The phage tail assembly chaperone-like domain-containing protein from Achromobacter poses a mixed chemical problem. Its site spreads across strands and loops, where aromatic rings lie among acidic side chains and exposed backbone groups. A binder has to cover the rings without stripping the polar groups of partners.

Target sequence: MKKFAQIEDGRVHWVFAAAQCPEFHPDVVVIDITDVQPAPVEGMLYTGGDFQPPAQPLASPEEARARRDALLSASDWVTLRAIETGEVVPAPWLEYRSALRDLPEQSGFPVAIEWPTPPA

Starting design, a 93-residue minibinder: SERMERRRVKRILEKRLEKLEREKRGLSKEEIYSILEDVLNEFEKALEKHGLPTKRVNNIIEVALNVYEGDFSLRKVEKIIELIMKLMDYYLN

Predicted complex (target, then binder):
């Protein structure tokens, strides 16, 4: 079983396994990466027959969710304070935390996220 | 004409793949692949009917089966769908 990369726009589009080099179409570029070290991954540049790290890493849904979860966690004190004092959570904090929970619904998620700003 | 018929087949296949892309998060792995298999079979039939090379569709089937049996992910399914759409554009346009 060999490993291959499909190249689009000078970048690794994705990687996959096959027994032999697949011929999809002459304009679809596929490179045998079985023995390439380190193993190429999606988003790496492919120029001059060489693989290089991208100038900026590709955004991933997992990384975006981890960042969102960290921001939710960092703002949990607002909920705890409301419980301890018997007060309601201030509306700006409710809106902020709601926007964080709804991040995956943004049209630009995960590549072009508009991160909400915490209240002052 | 033969060109118009190829465009009609392409539109039908594209609609099936667009629906699959929208709904795949709600489908089981087996349901996703049943739909992909149906699309690829119809794509192959269309190529045969018009005397076009079908060997490269079989290459997609092999890759799709390796994803199914190996390290499956929805991201890889997205890439397979994109490849099918690209090949439909090349062959049926």
């Amino acid at each position: 079983m060999k490993k291959f990369a499909q190249i689009e726009d000078g970048r690794v589009h994705w990687v996959f396994a096959a027994a032999q080099c697949p011929e999809f179409h002459p304009d679809v570029v596929v490179i045998d990466i079985t023995d390439v070290q380190p193993a190429p991954v999606e988003g790496m540049l492919y120029t001059g027959g060489d693989f290089q790290p991208p100038a900026q890493p590709l955004a991933s849904p997992e990384e975006a969710r981890a960042r969102r979860d960290a921001l939710l966690s960092a703002s949990d004190w607002v909920t705890l304070r409301a419980i301890e004092t018997g007060e309601v959570v201030p509306a700006p904090w409710l809106e902020y935390r709601s926007a964080l929970r709804d991040l995956p619904e943004q049209s630009g998620f995960p590549v072009a996220i508009e991160w909400p700003t915490p209240p002052a | 004409s033969e060109r118009m018929e190829r465009r009609r087949v392409k539109r039908i296949l594209e609609k099936r793949l667009e629906k699959l892309e929208r709904e795949k998060r709600g489908l089981s792995k087996e349901e996703i692949y049943s739909i992909l298999e149906d699309v690829l079979n119809e794509f192959e039939k269309a190529l045969e009917k018009h005397g076009l090379p079908t060997k490269r569709v079989n290459n997609i089937i092999e890759v799709a089966l390796n994803v199914y049996e190996g390290d499956f992910s929805l991201r890889k399914v997205e890439k397979i769908i994109e490849l099918i759409m690209k090949l439909m554009d090349y062959y049926l346009n």

Binder helices 3 and 4 face the site. Every structure and binding effect described here is a computational prediction, not a measurement. Each variant is made from the best design so far, called the reference, and compared with it.

## Variant 1: K86R

Binder Lys86, on helix 4, forms a salt bridge with target Glu8. The predicted effect of K86R on affinity is strongly detrimental. No reliable bound arrangement emerges, and the starting design remains the reference. Arginine keeps the positive charge, so its larger, flatter end group may be the difficulty.

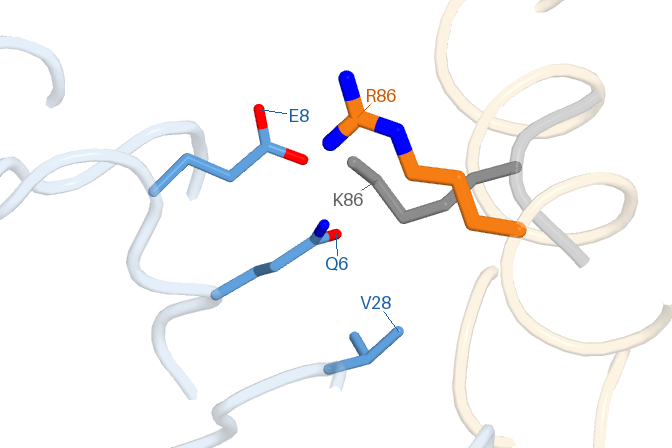
K86R overlaid on the reference pose, with the old side chain gray, the new one orange, and target Gln6, Glu8 and Val28 blue. Throughout, dashed lines are the polar contacts of just the one model drawn; a bond that most other predictions lack is treated as absent in the text.

## Variant 2: R75K+L87V

On helix 4, binder Arg75 pairs with target Glu42, and binder Leu87 rests against target Phe24. In the model, R75K+L87V seems to hurt binding badly. The binder has no dependable placement, and the pair is dropped. Either shorter side chain might fall short of its partner.

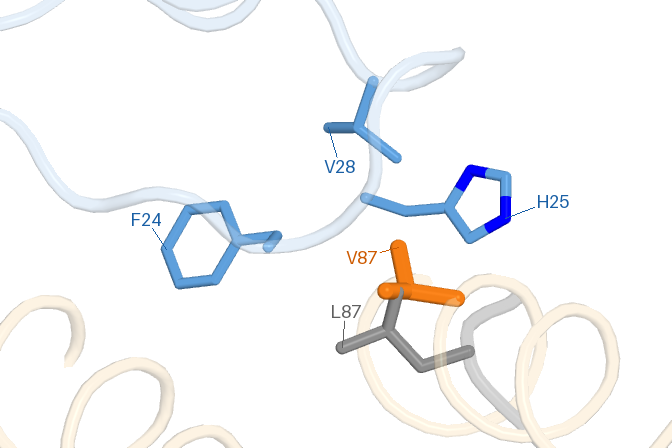
L87V overlaid on the reference pose, near target Phe24, His25 and Val28.

## Variant 3: L83N

Binder Leu83, on helix 4, lies against target Phe24. Given L83N, the model expects greatly diminished binding, so the reference stands. The complex is too uncertain to interpret, though losing nonpolar surface beside the ring may be more than this design can absorb.

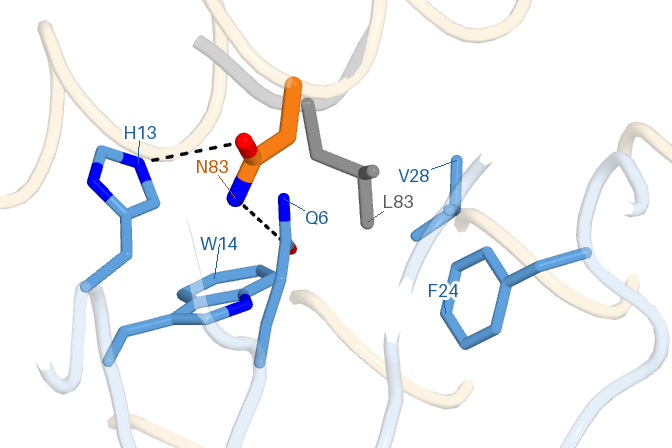
L83N with target Gln6, His13, Trp14, Phe24 and Val28.

## Variant 4: V63Y+Y90N

Binder Val63, on helix 3, touches target Trp14 and Phe16, while binder Tyr90, on helix 4, covers target His25, Asp27 and Val28. The computed effect of V63Y+Y90N on affinity is severely detrimental. Docking becomes uncertain, and neither substitution is kept. Crowding at position 63 and lost coverage at position 90 are both plausible.

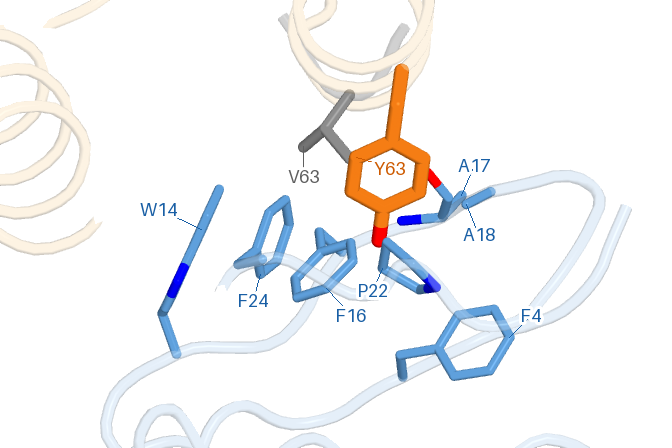
V63Y superimposed on the reference pose, among target Trp14, Phe16, Pro22 and Phe24.

## Variant 5: K76W+K86N

Binder Lys76, on helix 4, leans on target Trp14, and binder Lys86 pairs with target Glu8. K76W+K86N seems to hurt modelled binding considerably and is discarded. No trustworthy complex results. Asparagine cannot form the salt bridge and tryptophan adds bulk, but this variant cannot separate the two.

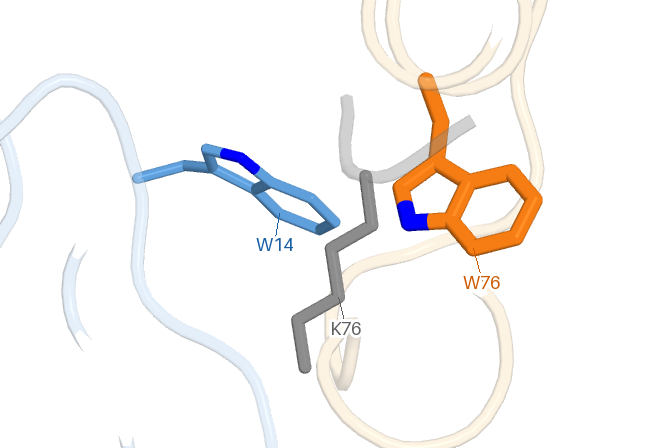
K76W overlaid on the reference pose, beside target Trp14.

## Variant 6: K79E

Binder Lys79, on helix 4, lies across target His13 and Trp14, hydrogen-bonds to the His13 backbone and forms a salt bridge with target Glu42. With K79E, expected binding is sharply diminished, and lysine stays. The model settles on no clear geometry. A carboxylate here probably repels target Glu42.

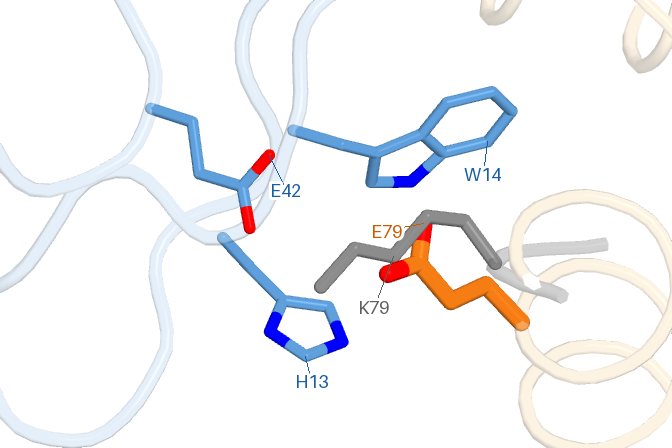
K79E placed on the reference pose, with target His13, Trp14 and Glu42.

## Variant 7: K86Y

An aromatic ring replaces binder Lys86, the partner of target Glu8. The predicted effect of K86Y on affinity is highly detrimental, and the reference is unchanged. The binder's position is unresolved. Tyrosine presumably cannot make up for the lost charge pair.

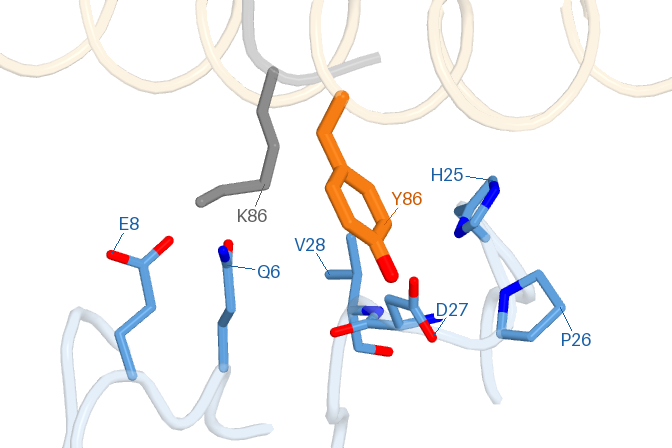
K86Y overlaid on the reference pose, near target Gln6, Glu8, His25 and Val28.

## Variant 8: R25K+N59D

Binder Arg25, on helix 1, has no persistent target contact. Binder Asn59, on helix 3, touches target Pro22 and Phe24 and hydrogen-bonds to the backbone of target Glu23. R25K+N59D seems to help predicted binding, and this variant becomes the reference.

Binder Asp59 keeps the same contacts, Lys25 still makes no lasting ones, and binder Glu62 gains contact with target Ala18. A carboxylate may accept the backbone hydrogen bond more strongly than an amide does. However, the contacts explain little of the gain, and neither substitution can be credited alone.

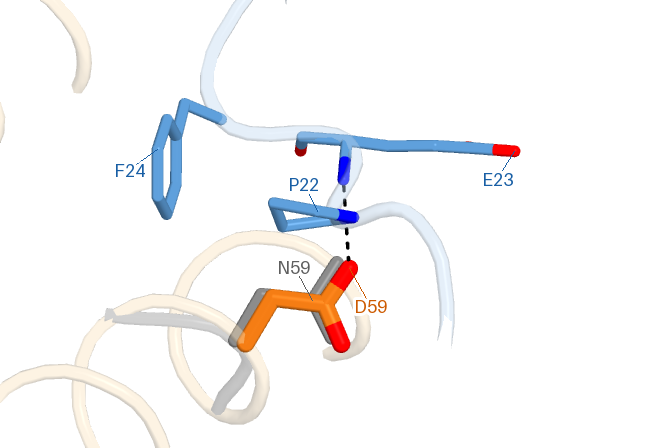
N59D with target Pro22, Glu23 and Phe24.

## Variant 9: Y90V

In the new reference, binder Tyr90 sits against target His25. Given Y90V, the model expects much weaker binding, so tyrosine is retained. No convincing bound structure appears. Valine is probably too short to replace the ring's contact with this target loop.

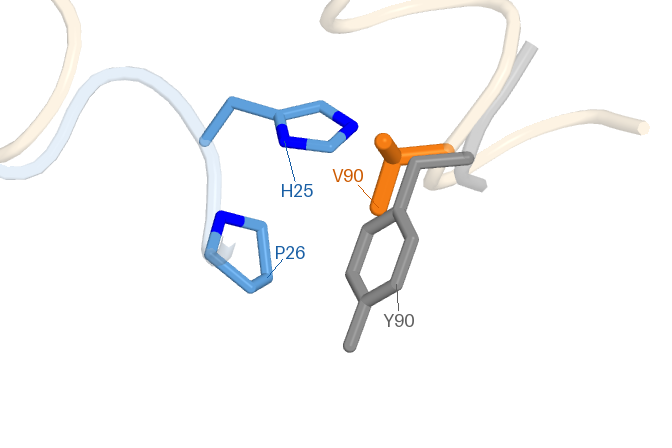
Y90V superimposed on the reference pose, beside target His25 and Pro26.

## Variant 10: L83N

Binder Leu83, still touching target Phe24, again becomes asparagine, now alongside R25K+N59D. The predicted effect of L83N on affinity is beneficial, and it joins the reference.

Binder Asn83 keeps contact with target Phe24 and adds a hydrogen bond to target Gln6. Binder Val63 gains contact with target Pro22, while binder Arg56 and Glu62 lose their packing against target Phe24 and Ala18, respectively. The new hydrogen bond may account for the gain, but only in this context, since the same substitution fares badly in variant 3. The contacts do not show why R25K+N59D reverses the result.

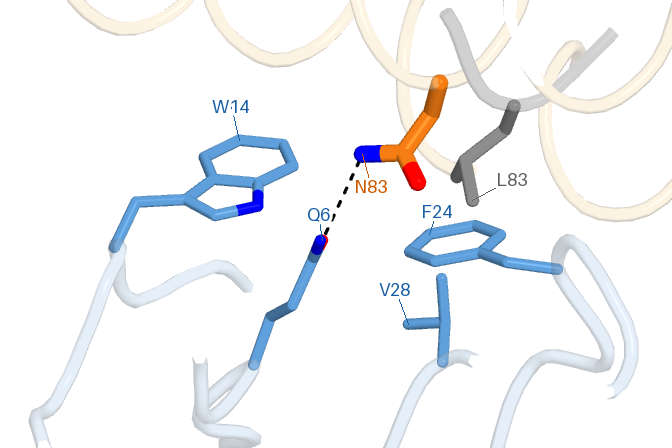
L83N with target Gln6, Trp14, Phe24 and Val28.

## Variant 11: E62K+V63I

On helix 3, binder Glu62 hydrogen-bonds to the backbone of target Ala19, and binder Val63 nestles among target Trp14, Phe16, Pro22 and Phe24. E62K+V63I seems to hurt computed binding severely and is not kept. The resulting complex is unreliable. Lysine's side chain cannot accept a hydrogen bond as glutamate's does, and isoleucine may crowd the rings.

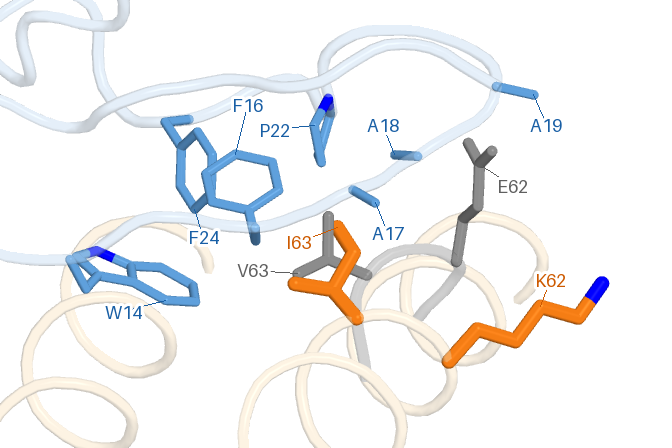
E62K+V63I with target Trp14, Phe16, Ala19, Pro22 and Phe24.

## Variant 12: R56H+V63I

Binder Arg56, on helix 3, touches target Glu23 and Pro26 and hydrogen-bonds to the backbone of target Phe24. Binder Val63 sits in the target's aromatic cluster. With R56H+V63I, expected binding is greatly diminished, and the reference stands.

Binder His56 touches target Glu23 and bonds to its backbone instead. Binder Ile63 retains target Phe16, Pro22 and Phe24 but loses Trp14. Both variants containing isoleucine fare poorly, suggesting a tight size limit, although neither isolates it.

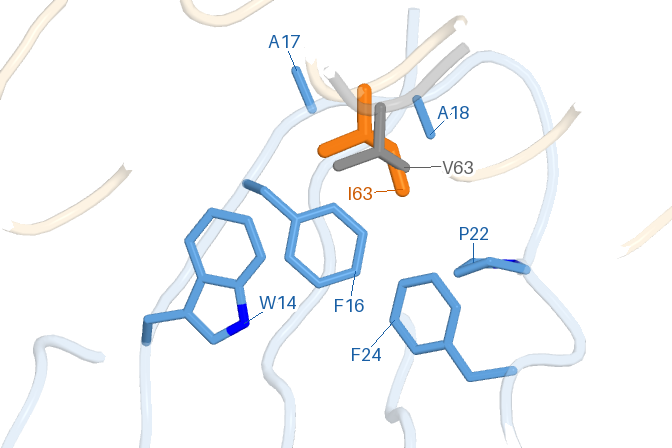
V63I among target Trp14, Phe16, Pro22 and Phe24.

## Variant 13: V67E

Binder Val67, on helix 3, only grazes target Trp14. The modelled effect of V67E on affinity is strongly detrimental, so valine stays. No well-defined complex is obtained. Despite the slight original contact, glutamate may bring a poorly solvated charge next to the target's rings.

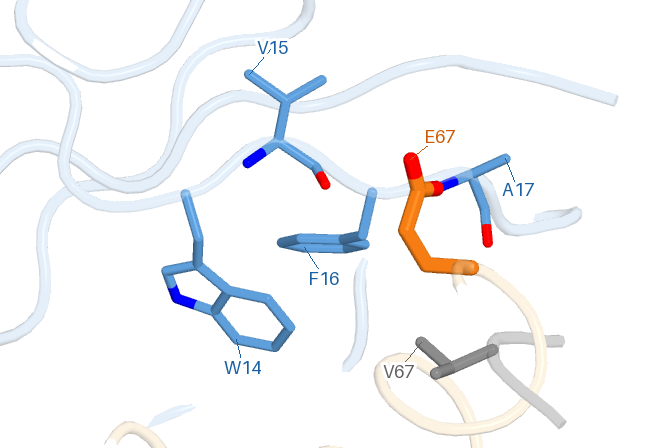
V67E with target Trp14, Val15, Phe16 and Ala17.

## Variant 14: N66Q+I80V

Binder Asn66, on helix 3, hydrogen-bonds to the backbone of target Ala17, and binder Ile80, on helix 4, presses against target Trp14. N66Q+I80V seems to hurt predicted binding greatly and is set aside. The binding mode becomes uncertain. Both substitutions preserve chemical character, so length may matter, with glutamine overshooting or valine leaving a gap.

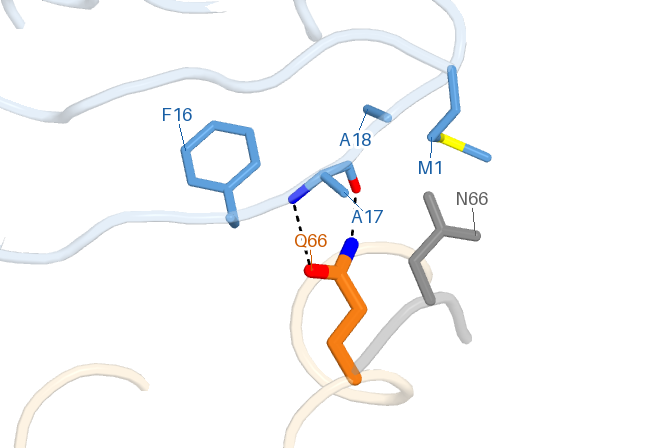
N66Q with target Met1, Phe16, Ala17 and Ala18.

## Variant 15: K79M

Binder Lys79 lies along target His13 and Trp14 and pairs with target Glu42. Given K79M, the model expects essentially unaltered binding, and the reference keeps lysine.

Binder Met79 preserves the packing without the salt bridge, and binder Arg75 gains a hydrogen bond to the backbone of target His13. Taken with K79E, this suggests that a long neutral side chain suffices here, whereas an acidic one is poorly tolerated.

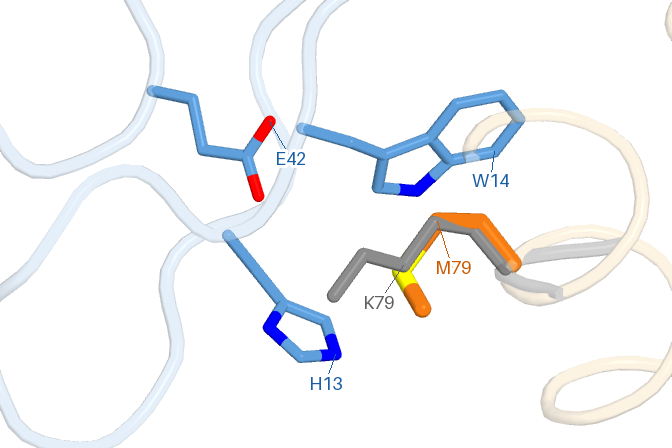
K79M with target His13, Trp14 and Glu42.

## Variant 16: K86N

Binder Lys86 pairs with target Glu8 and, in this reference, also touches target His25. The predicted effect of K86N on affinity is severely detrimental, and it is not adopted. The binder cannot be placed with confidence. Together with the arginine and tyrosine results, this suggests that both lysine's charge and its shape matter.

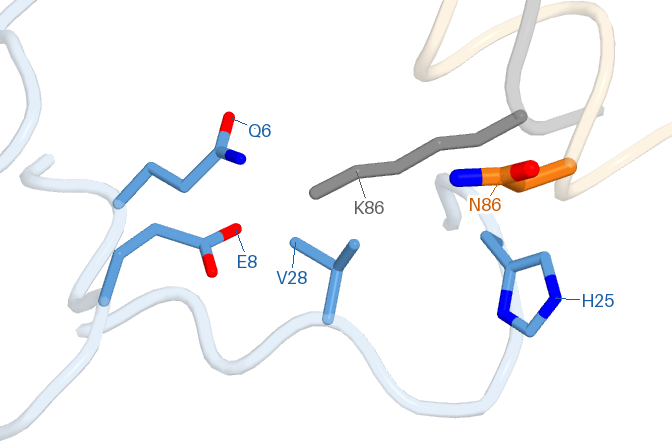
K86N overlaid on the reference pose, near target Gln6, Glu8, His25 and Val28.

## The resulting design

The overall best is variant 10, carrying R25K+N59D+L83N. It is predicted to bind far better than the starting design, and its interface is modelled with confidence.

Final sequence: SERMERRRVKRILEKRLEKLEREKKGLSKEEIYSILEDVLNEFEKALEKHGLPTKRVNDIIEVALNVYEGDFSLRKVEKIIENIMKLMDYYLN

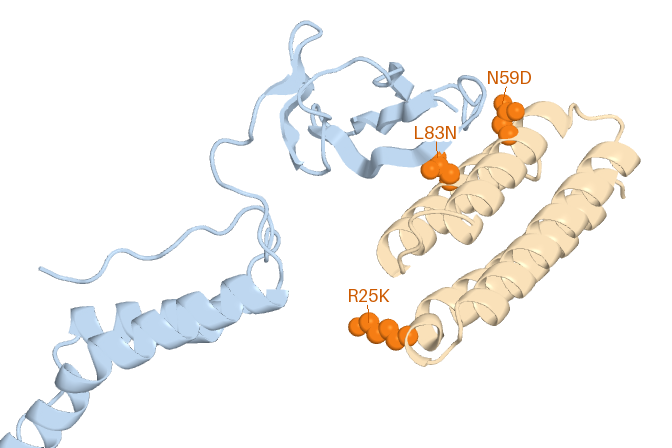
The final complex, with the target pale blue, the binder pale orange and the side chains changed by R25K+N59D+L83N as orange spheres.

## What this target wants

The predictions favor closely fitted cover for the target's rings. Binder Val63 sits among target Trp14, Phe16 and Phe24, binder Ile60 adds contact with Phe24, and binder Lys76 and Ile80 with Trp14. Binder position 79 suits a long side chain, either lysine or methionine, while position 90 favors tyrosine against target His25.

Around this core, they favor specific polar partners: binder Lys86 for target Glu8, binder Arg75 for target Glu42, and binder Arg56, Asp59, Glu62 and Asn66 for the target backbone. Of these, only Lys86 is tested alone. Binder Asn83 reaches target Gln6, but is favored only with R25K+N59D present.

On the binder, the predictions argue against glutamate at position 67 or 79, a small side chain at position 90, and replacing Lys86, even with arginine.